User: What chemical problem does this site on enoyl-(acyl carrier protein) reductase from Alphaproteobacteria pose?

Reply: A binder must satisfy the backbone hydrogen bonds of an exposed strand while covering flanking helices that mix greasy and polar side chains. All structures and binding effects here are computed estimates, which only experiments could confirm.

User: The target sequence is: MTSPSISRTSSRRSCTYARALATEYGRDGIRANAICPGSVRTAAWDHRIEKDPDIIARVSRLYPLGRLVEPTEVANAAVFLASPLSSGITGTALPVDAGLTAGNLSFIEQIA

The starting 64-residue minibinder is: GGLIIRIGKNIFIFPDDFTPEEQEEIKEAIIEAFRRYLEENGDEKEEEKFKIIDFDELEELFLN

Structure prediction before any mutation:
């Protein structure tokens, strides 16, 4: 079963870069933030579904929202972080992962 | 490397955990969302500063 593939190393590197850029260039009014998506529902999944028709259902159970993230949801987070609505946010990493990193749904299902 | 996108004075950093096909589809969604945002908010100068840059090319992030 394919779990969400965002590695701790990749997310940690992105968070480190966001912090560095925000710290170095904040006085110039530059904000820098990372976006850390979970598995995103892209056309690449079409081949996986043909090979294993149940894969989306199985992967979706790992996510508290019960589904994968859509590309538009990632894009909307990017717009928010670039807009004045987030003017006080810099140097951070924003998970857009349908709740994947918030807890352990697999454990909850075992004790339910 | 990952994807870095700059819109005016805003930088966001995208991990490189995706296949090239997935990354391109996500990038296209981001570009389209920013295009629509700028059209609705009327900031044509921000569009001219839109760049998609590999992280290793940081010096370009700070061109005036």
């Amino acid at each position: 079963m394919t779990s969400p593939s965002i590695s701790r190393t990749s997310s940690r590197r992105s968070c480190t870069y966001a912090r560095a850029l925000a710290t170095e260039y904040g006085r110039d009014g530059i904000r820098a933030n990372a976006i850390c998506p979970g598995s995103v529902r892209t056309a690449a999944w079409d081949h996986r579904i043909e090979k294993d028709p149940d894969i989306i259902a199985r992967v979706s159970r790992l996510y508290p929202l019960g589904r994968l993230v859509e590309p538009t949801e990632v894009a909307n987070a990017a717009v928010f972080l670039a807009s004045p609505l987030s003017s006080g946010i810099t140097g951070t990493a924003l998970p857009v992962d349908a709740g994947l990193t918030a807890g352990n749904l697999s454990f909850i299902e075992q004790i339910a | 490397g990952g994807l870095i996108i700059r819109i005016g004075k805003n930088i966001f950093i995208f991990p490189d955990d995706f296949t090239p096909e997935e990354q391109e589809e996500i990038k296209e969604a981001i570009i389209e969302a920013f295009r629509r945002y700028l059209e609705e908010n009327g900031d044509e100068k921000e569009e001219e500063k839109f760049k998609i840059i590999d992280f290793d090319e940081l010096e370009e992030l700070f061109l005036n």

How do they meet?

Reply: The binder's second strand pairs with target R31 through I35, and its helices lie on either side. Each step mutates the template, the best design so far, and is compared with it.

User: The first step is F12E+Y37K. Binder F12 grazes target N33, I35 and A78; binder Y37 rests on target V79 and S83. True or false: this variant would outperform the template.

Reply: False, it is predicted to underperform. No reliable pose emerges, so its contacts are unknown. A charge in the largely nonpolar surroundings of binder position 12 may be costly, but either mutation could contribute.

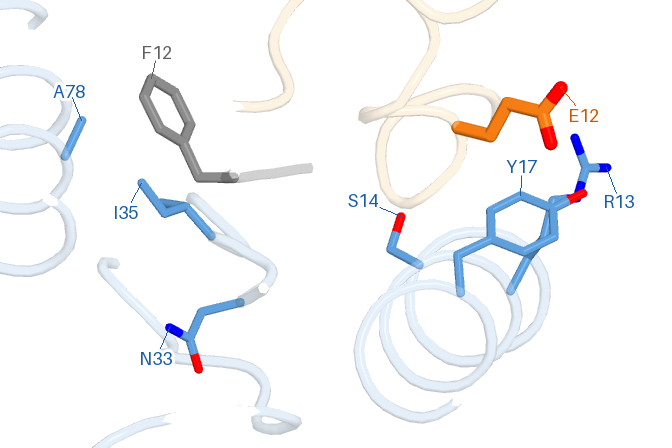
F12E overlaid on the template's pose near target N33, I35 and A78, with the old side chain gray, the new one orange and target residues blue. In every panel, a dashed line is a polar contact in that particular model; the text goes by what most predictions agree on, which may be fewer bonds.

User: Binder I11 touches target L21, I30 and A32, binder Y37 meets target V79 and S83, and binder F62 covers target Y25 and I30. Verdict on I11F+Y37E+F62A?

Reply: Detrimental, by prediction. The new side chains lose target L21, S83 and I30, respectively. Thinner packing is a plausible cause, although binder L58 picks up target L21.

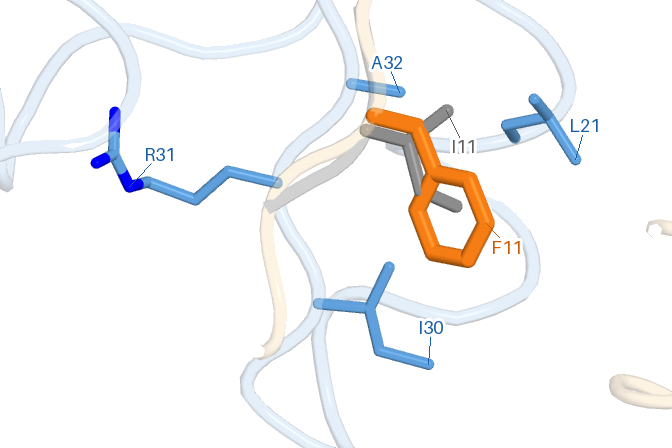
I11F beside target L21, I30, R31 and A32.

User: Next is A33R+F34K+F62M. Binder A33 touches target A75, binder F34 target A78, V79 and A82, and binder F62 target Y25 and I30. Does the variant gain or lose affinity?

Reply: Neither; predicted affinity is about unchanged. The lysine gives up most of its predecessor's packing, while the arginine hydrogen-bonds to target N76 and the methionine reaches target Y17 and L21. These may cancel.

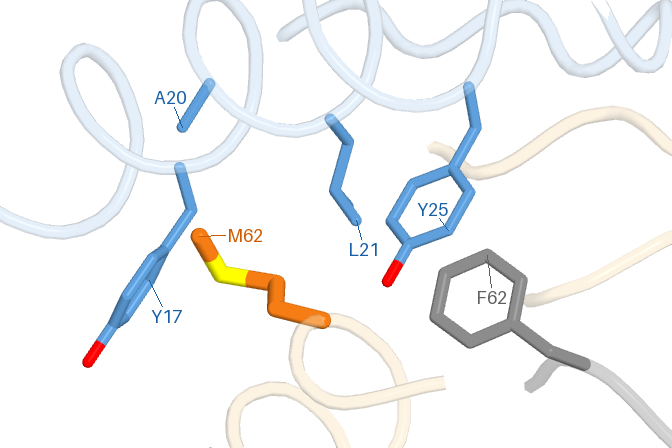
F62M near target Y17, L21 and Y25, with the old binder overlaid on the new pose.

User: Binder F12 only brushes target N33, I35 and A78. True or false: F12L would cost some binding.

Reply: False; it gains predicted binding and enters the template. Leucine settles against target A78 and L81, suggesting that its branched shape fits this patch better than a flat ring.

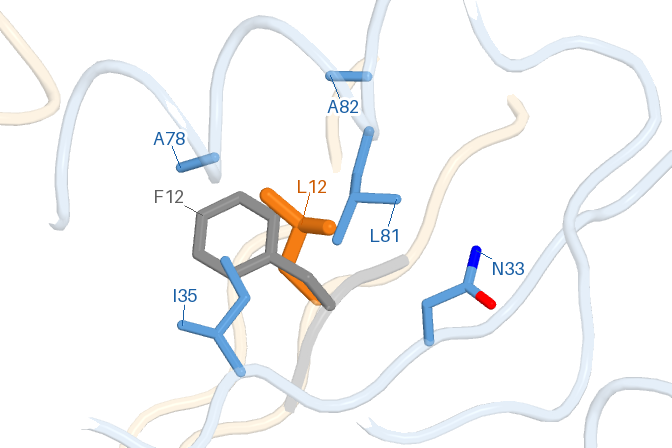
F12L among target N33, I35, A78, L81 and A82.

User: Binder I13 contacts target S14, Y17, A18 and A34; binder P15 contacts target S10, C36 and P37. Would I13F+P15A tighten or loosen the grip?

Reply: Tighten it, in the model, and both are kept. Phenylalanine additionally reaches target L21. Alanine has the backbone NH that proline lacks and hydrogen-bonds to target I35, extending the strand pairing. Either or both could be responsible.

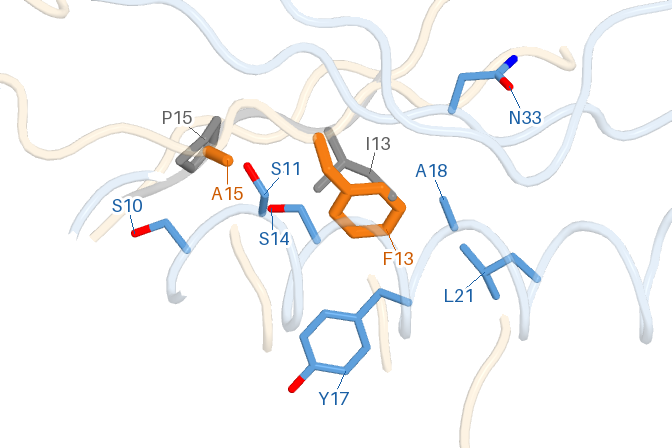
I13F+P15A with target S10, S11, S14, Y17, A18 and L21.

User: Binder D16 has only a glancing contact with target S10. Assess whether D16K is likely to gain or lose affinity.

Reply: Likely neither; predicted affinity holds. Lysine lies against target P37, but packing on target S11, V40 and A78 slips elsewhere, perhaps offsetting that. The template keeps D16.

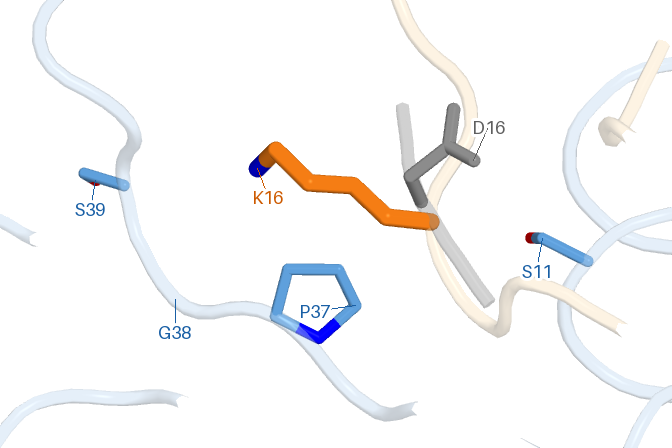
D16K near target S11, P37, G38 and S39.

User: Now take D16K+F55W, where binder D16 skims target S10 and binder F55 leans on target Y17. True or false: the pair would outperform the template.

Reply: True, it is predicted to, and both carry forward. Lysine again meets target P37, and tryptophan stays on target Y17. Since D16K alone ties, the broader ring probably makes the difference, at least alongside the lysine.

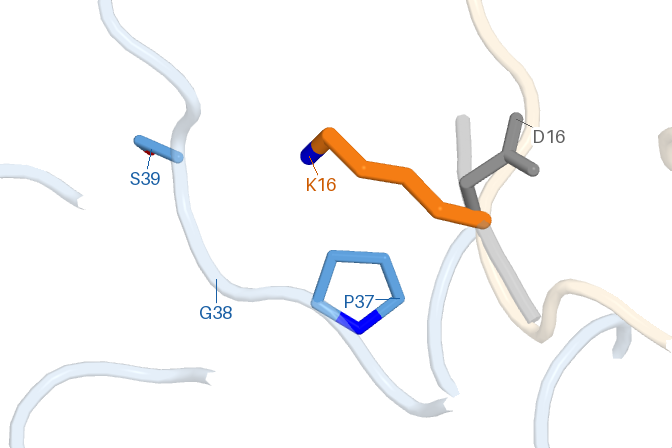
D16K beside target P37, G38 and S39.

User: Binder D17 grazes target S10, binder I30 touches target A75 and A78, and binder F62 covers target L21, Y25 and I30. Verdict on D17E+I30T+F62Y?

Reply: Neutral in the predictions. Glutamate stays peripheral, threonine makes lighter contact, and tyrosine retains target L21 and Y25. Binder I11 takes up target I30, possibly compensating.

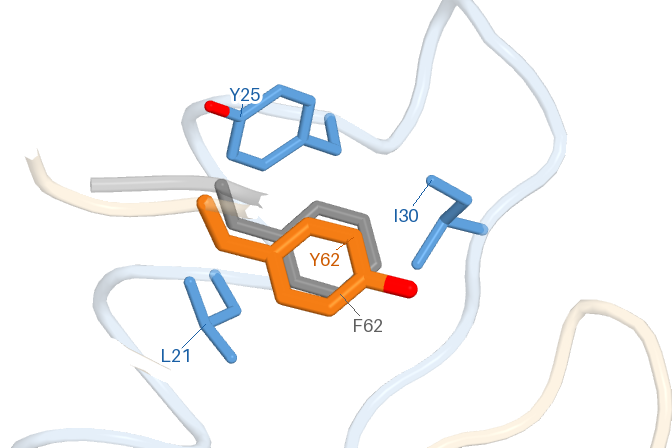
F62Y with target L21, Y25 and I30.

User: Consider F13Q+D17L+E22N. Binder F13 sits among target S14, Y17, A18, L21 and A34, binder D17 skims target S10, and binder E22 meets target T42 and A44. Is affinity gained or lost?

Reply: A large loss is predicted. Glutamine keeps the strand pairing but abandons target S14, A18 and L21. Leucine hardly reaches target P37, and asparagine hydrogen-bonds to target T42. An underfilled, mostly nonpolar pocket is my leading suspect, though it is not isolated.

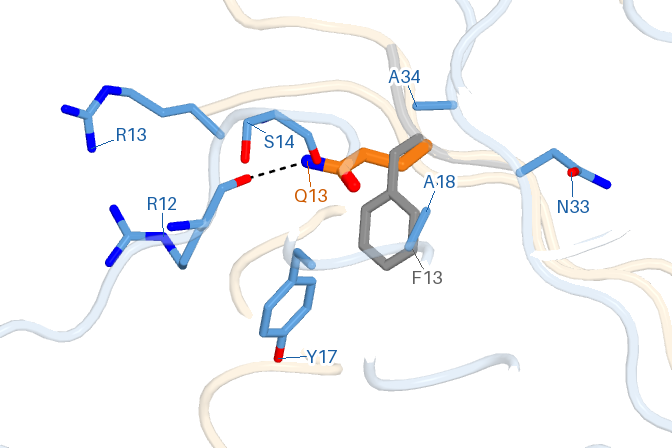
F13Q near target S14, Y17, A18, N33 and A34.

User: Binder F62 lies across target L21, Y25 and I30. True or false: F62Y alone would cost some binding.

Reply: False; predicted binding is retained. The ring keeps target L21 and Y25 but leaves target I30, and the added hydroxyl seems to offer nothing. The template stays.

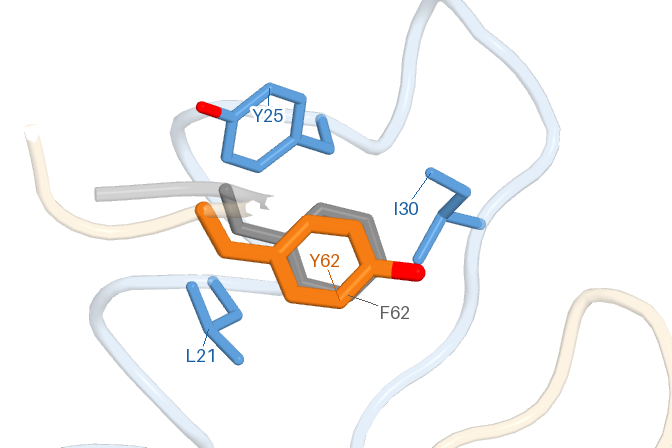
F62Y alongside target L21, Y25 and I30.

User: Binder K9 touches target G29 and I30 and hydrogen-bonds to the backbone of target D28. Would K9H tighten or loosen the grip?

Reply: Neither, the model suggests. Histidine loses target D28 and G29 but keeps I30 and the backbone pairing with target R31. The lost hydrogen bond may be worth little because water competes for it.

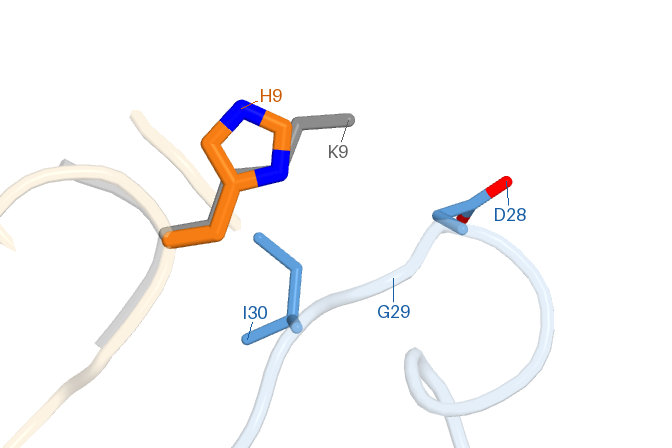
K9H beside target D28, G29 and I30.

User: Binder I7 touches target A82, and binder Y37 meets target V79 and S83. Assess I7E+Y37K.

Reply: Affinity is expected to hold. Glutamate still touches target A82 and lysine target V79, presumably through their methylene groups. This tolerance points toward F12E as the trouble in the first step, although the template has since changed.

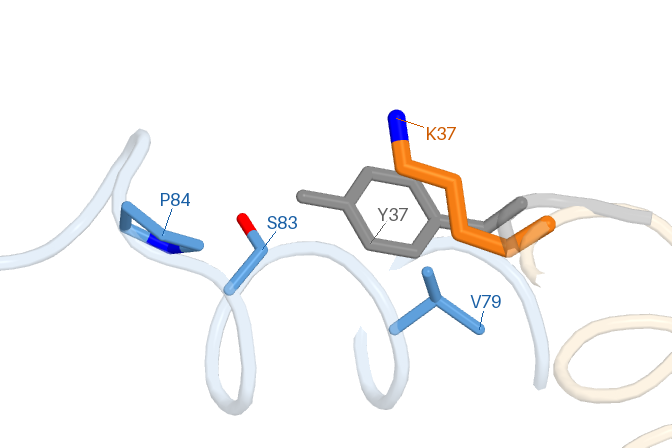
Y37K near target V79, S83 and P84.

User: Binder T19 has no lasting target contact, and binder F34 rests on target V79. True or false: T19S+F34Y would outperform the template.

Reply: False, the two tie in the predictions. Serine also stays clear of the target, and tyrosine only brushes target V79, so that contact appears dispensable.

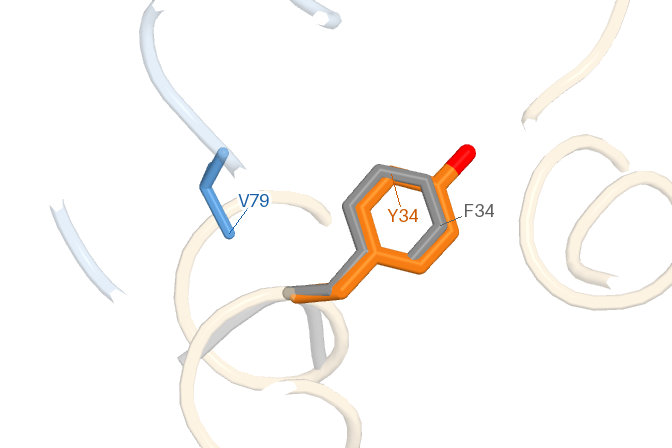
F34Y next to target V79.

User: Binder I31 is off the interface, binder F34 touches target V79, and binder L63 touches target L21. Verdict on I31L+F34Y+L63P?

Reply: Beneficial, as computed, and all three join the template. Leucine stays off the target, tyrosine skims target V79, and proline grazes target Y25, which hardly explains a gain. The binder may settle differently, since its I11, W55 and L58 now reach target L21, R13 and Y17, respectively.

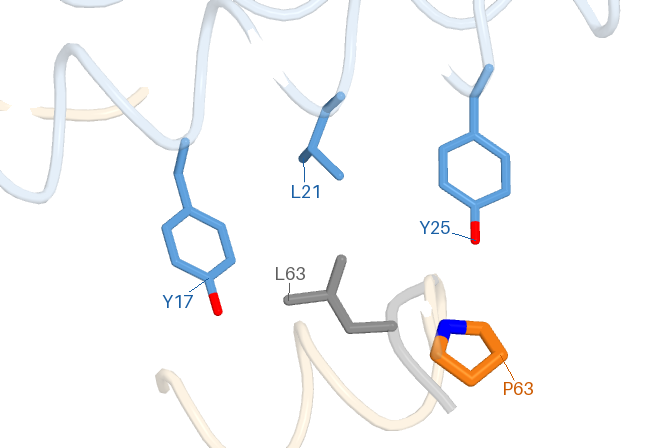
L63P near target Y17, L21 and Y25.

User: Binder I30 meets target A75 and A78, binder E44 has no steady contact, and binder F62 covers target L21, Y25 and I30. Tell me whether I30T+E44P+F62Y gains or loses affinity.

Reply: It gains predicted affinity, and all three are adopted. Threonine keeps target A75, tyrosine keeps target Y25 and I30, and binder F14 and L58 take over target A78 and L21. I30T and F62Y appeared in ties earlier, so proline might help by stiffening the binder away from the interface, but the contacts leave the cause open.

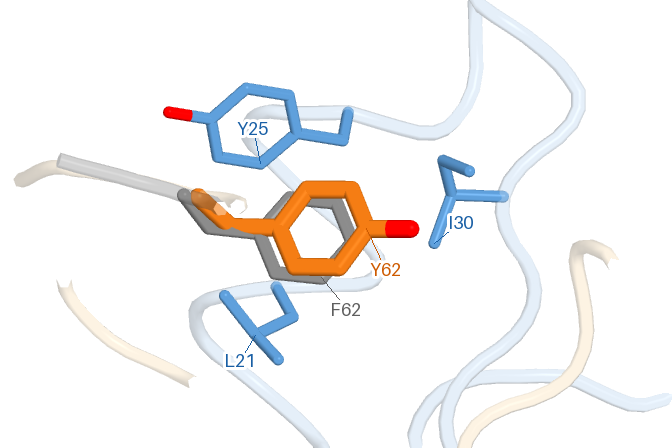
F62Y against target L21, Y25 and I30.

User: Binder F14 contacts target I35, V74 and A78, binder A29 target P71, and binder Y62 target Y25 and I30. True or false: F14Y+A29I+Y62I would cost some binding.

Reply: True, predicted binding drops. Y14 keeps the same partners, I29 adds target T72, and I62 shifts to target Y17 and L21. Binder E59 loses its hydrogen bond to target Y17. That rearrangement or a hydroxyl in nonpolar surroundings could be responsible.

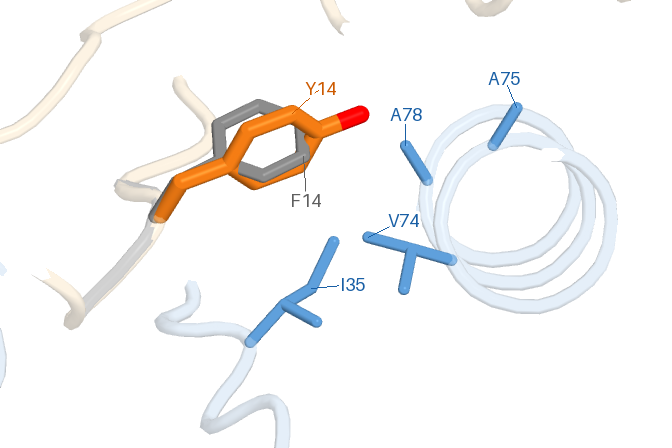
F14Y among target I35, V74, A75 and A78.

User: Binder F13 fills the space by target S14, Y17, A18, L21 and A34, binder Y34 skims target V79, and binder W55 covers target R13 and Y17. Would F13I+Y34M+W55Y tighten or loosen the grip?

Reply: Loosen it greatly, in the model. Isoleucine misses target L21 and A34, methionine rests on target V79, and tyrosine trades target R13 for a hydrogen bond to target S14. Shrinking two large side chains around target Y17 probably outweighs the new contacts.

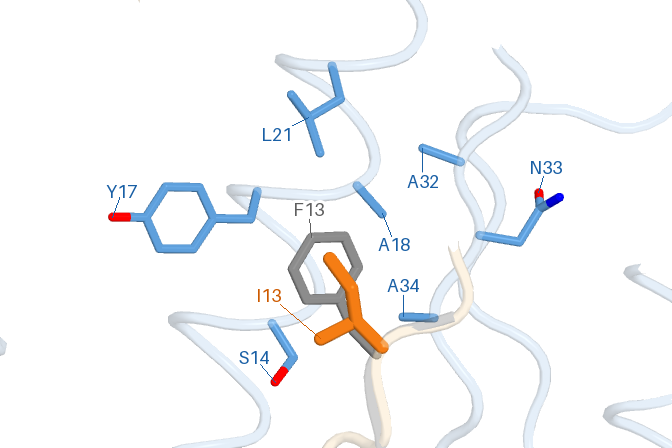
F13I with target S14, Y17, A18, L21 and A34.

User: Binder N10 hydrogen-bonds to target R31 and A82, binder L12 touches target A78 and L81, and binder W55 covers target R13 and Y17. Assess N10Y+L12Q+W55F.

Reply: Likely neither gain nor loss in predicted affinity. Tyrosine replaces the hydrogen bonds with packing, glutamine lies on target I35 and A78, and phenylalanine keeps both partners. Effects may cancel, but neither leucine nor tryptophan looks indispensable.

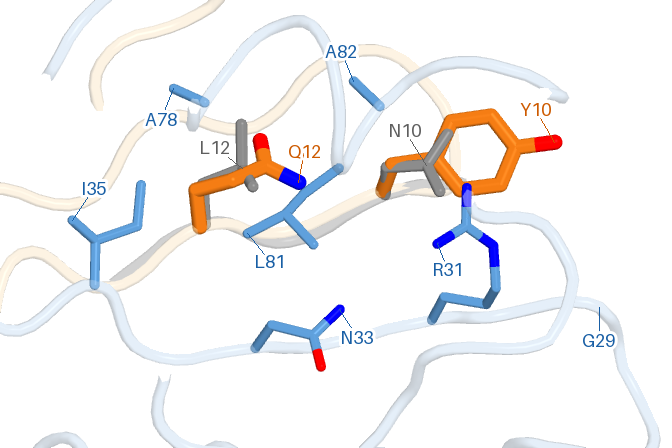
L12Q+N10Y near target R31, I35, A78, L81 and A82.

User: Binder F13 nestles among target S14, Y17, A18, L21 and A34; binder E25 touches target T42 and hydrogen-bonds to the backbone of target A43. True or false: F13Q+E25F would outperform the template.

Reply: False, it is predicted to underperform. Glutamine gives up the pocket packing and hydrogen-bonds to the backbone of target R12. Phenylalanine rests on target T42 and A43 without a hydrogen bond, and binder E22 loses target T42. Both sites may contribute.

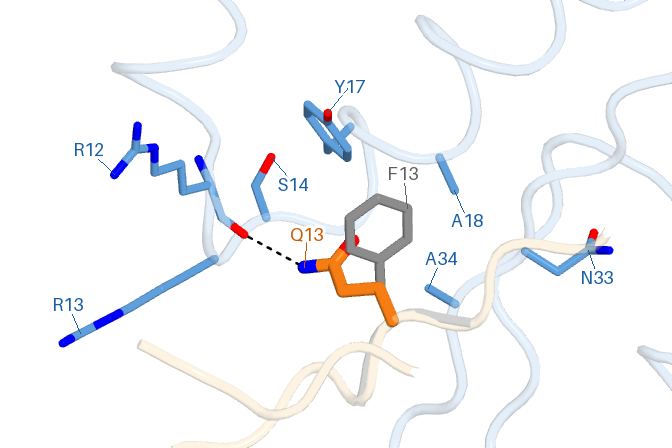
F13Q near target R12, S14, Y17, A18 and A34.

User: Which design is best overall?

Reply: The template produced by I30T+E44P+F62Y. It also carries F12L, I13F, P15A, D16K, I31L, F34Y, F55W and L63P, and is predicted to bind far better than the start, with a confidently modelled interface.

Its sequence is: GGLIIRIGKNILFFAKDFTPEEQEEIKEATLEAYRRYLEENGDPKEEEKFKIIDWDELEELYPN

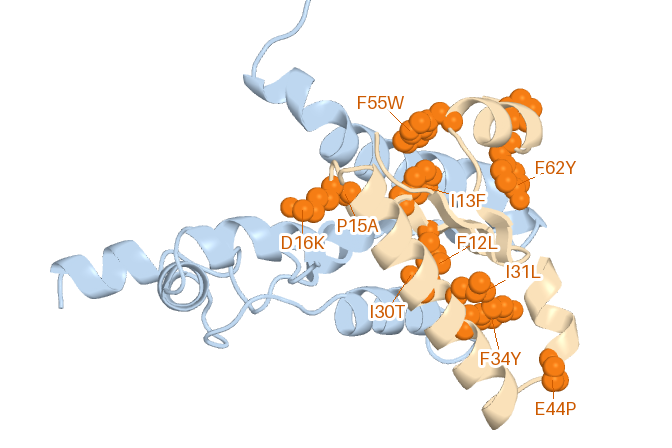
The final complex, with the target pale blue, the binder pale orange and side chains that differ from the start as orange spheres.

User: What does this target want from a binder?

Reply: The predictions favor a strand whose positions 9, 11, 13 and 15 pair with target R31, N33 and I35, with a free backbone NH at 15. They favor phenylalanine at binder 13, between target Y17, A18, L21 and A34. On the strand's other face, leucine at 12 and phenylalanine at 14 cover target I35, V74, A78 and L81.

Large side chains at binder 55 and 62 suit target Y17 and Y25, with tryptophan apparently helpful at 55. Binder E22 and E25 supply hydrogen bonds to target T42 and A43, while binder positions 7, 9, 34 and 37 look tolerant.

The main things to avoid are a smaller or polar residue at binder 13 and, more tentatively, a negative charge at 12 or alanine or isoleucine at 62. Each of those warnings rests on combined mutations.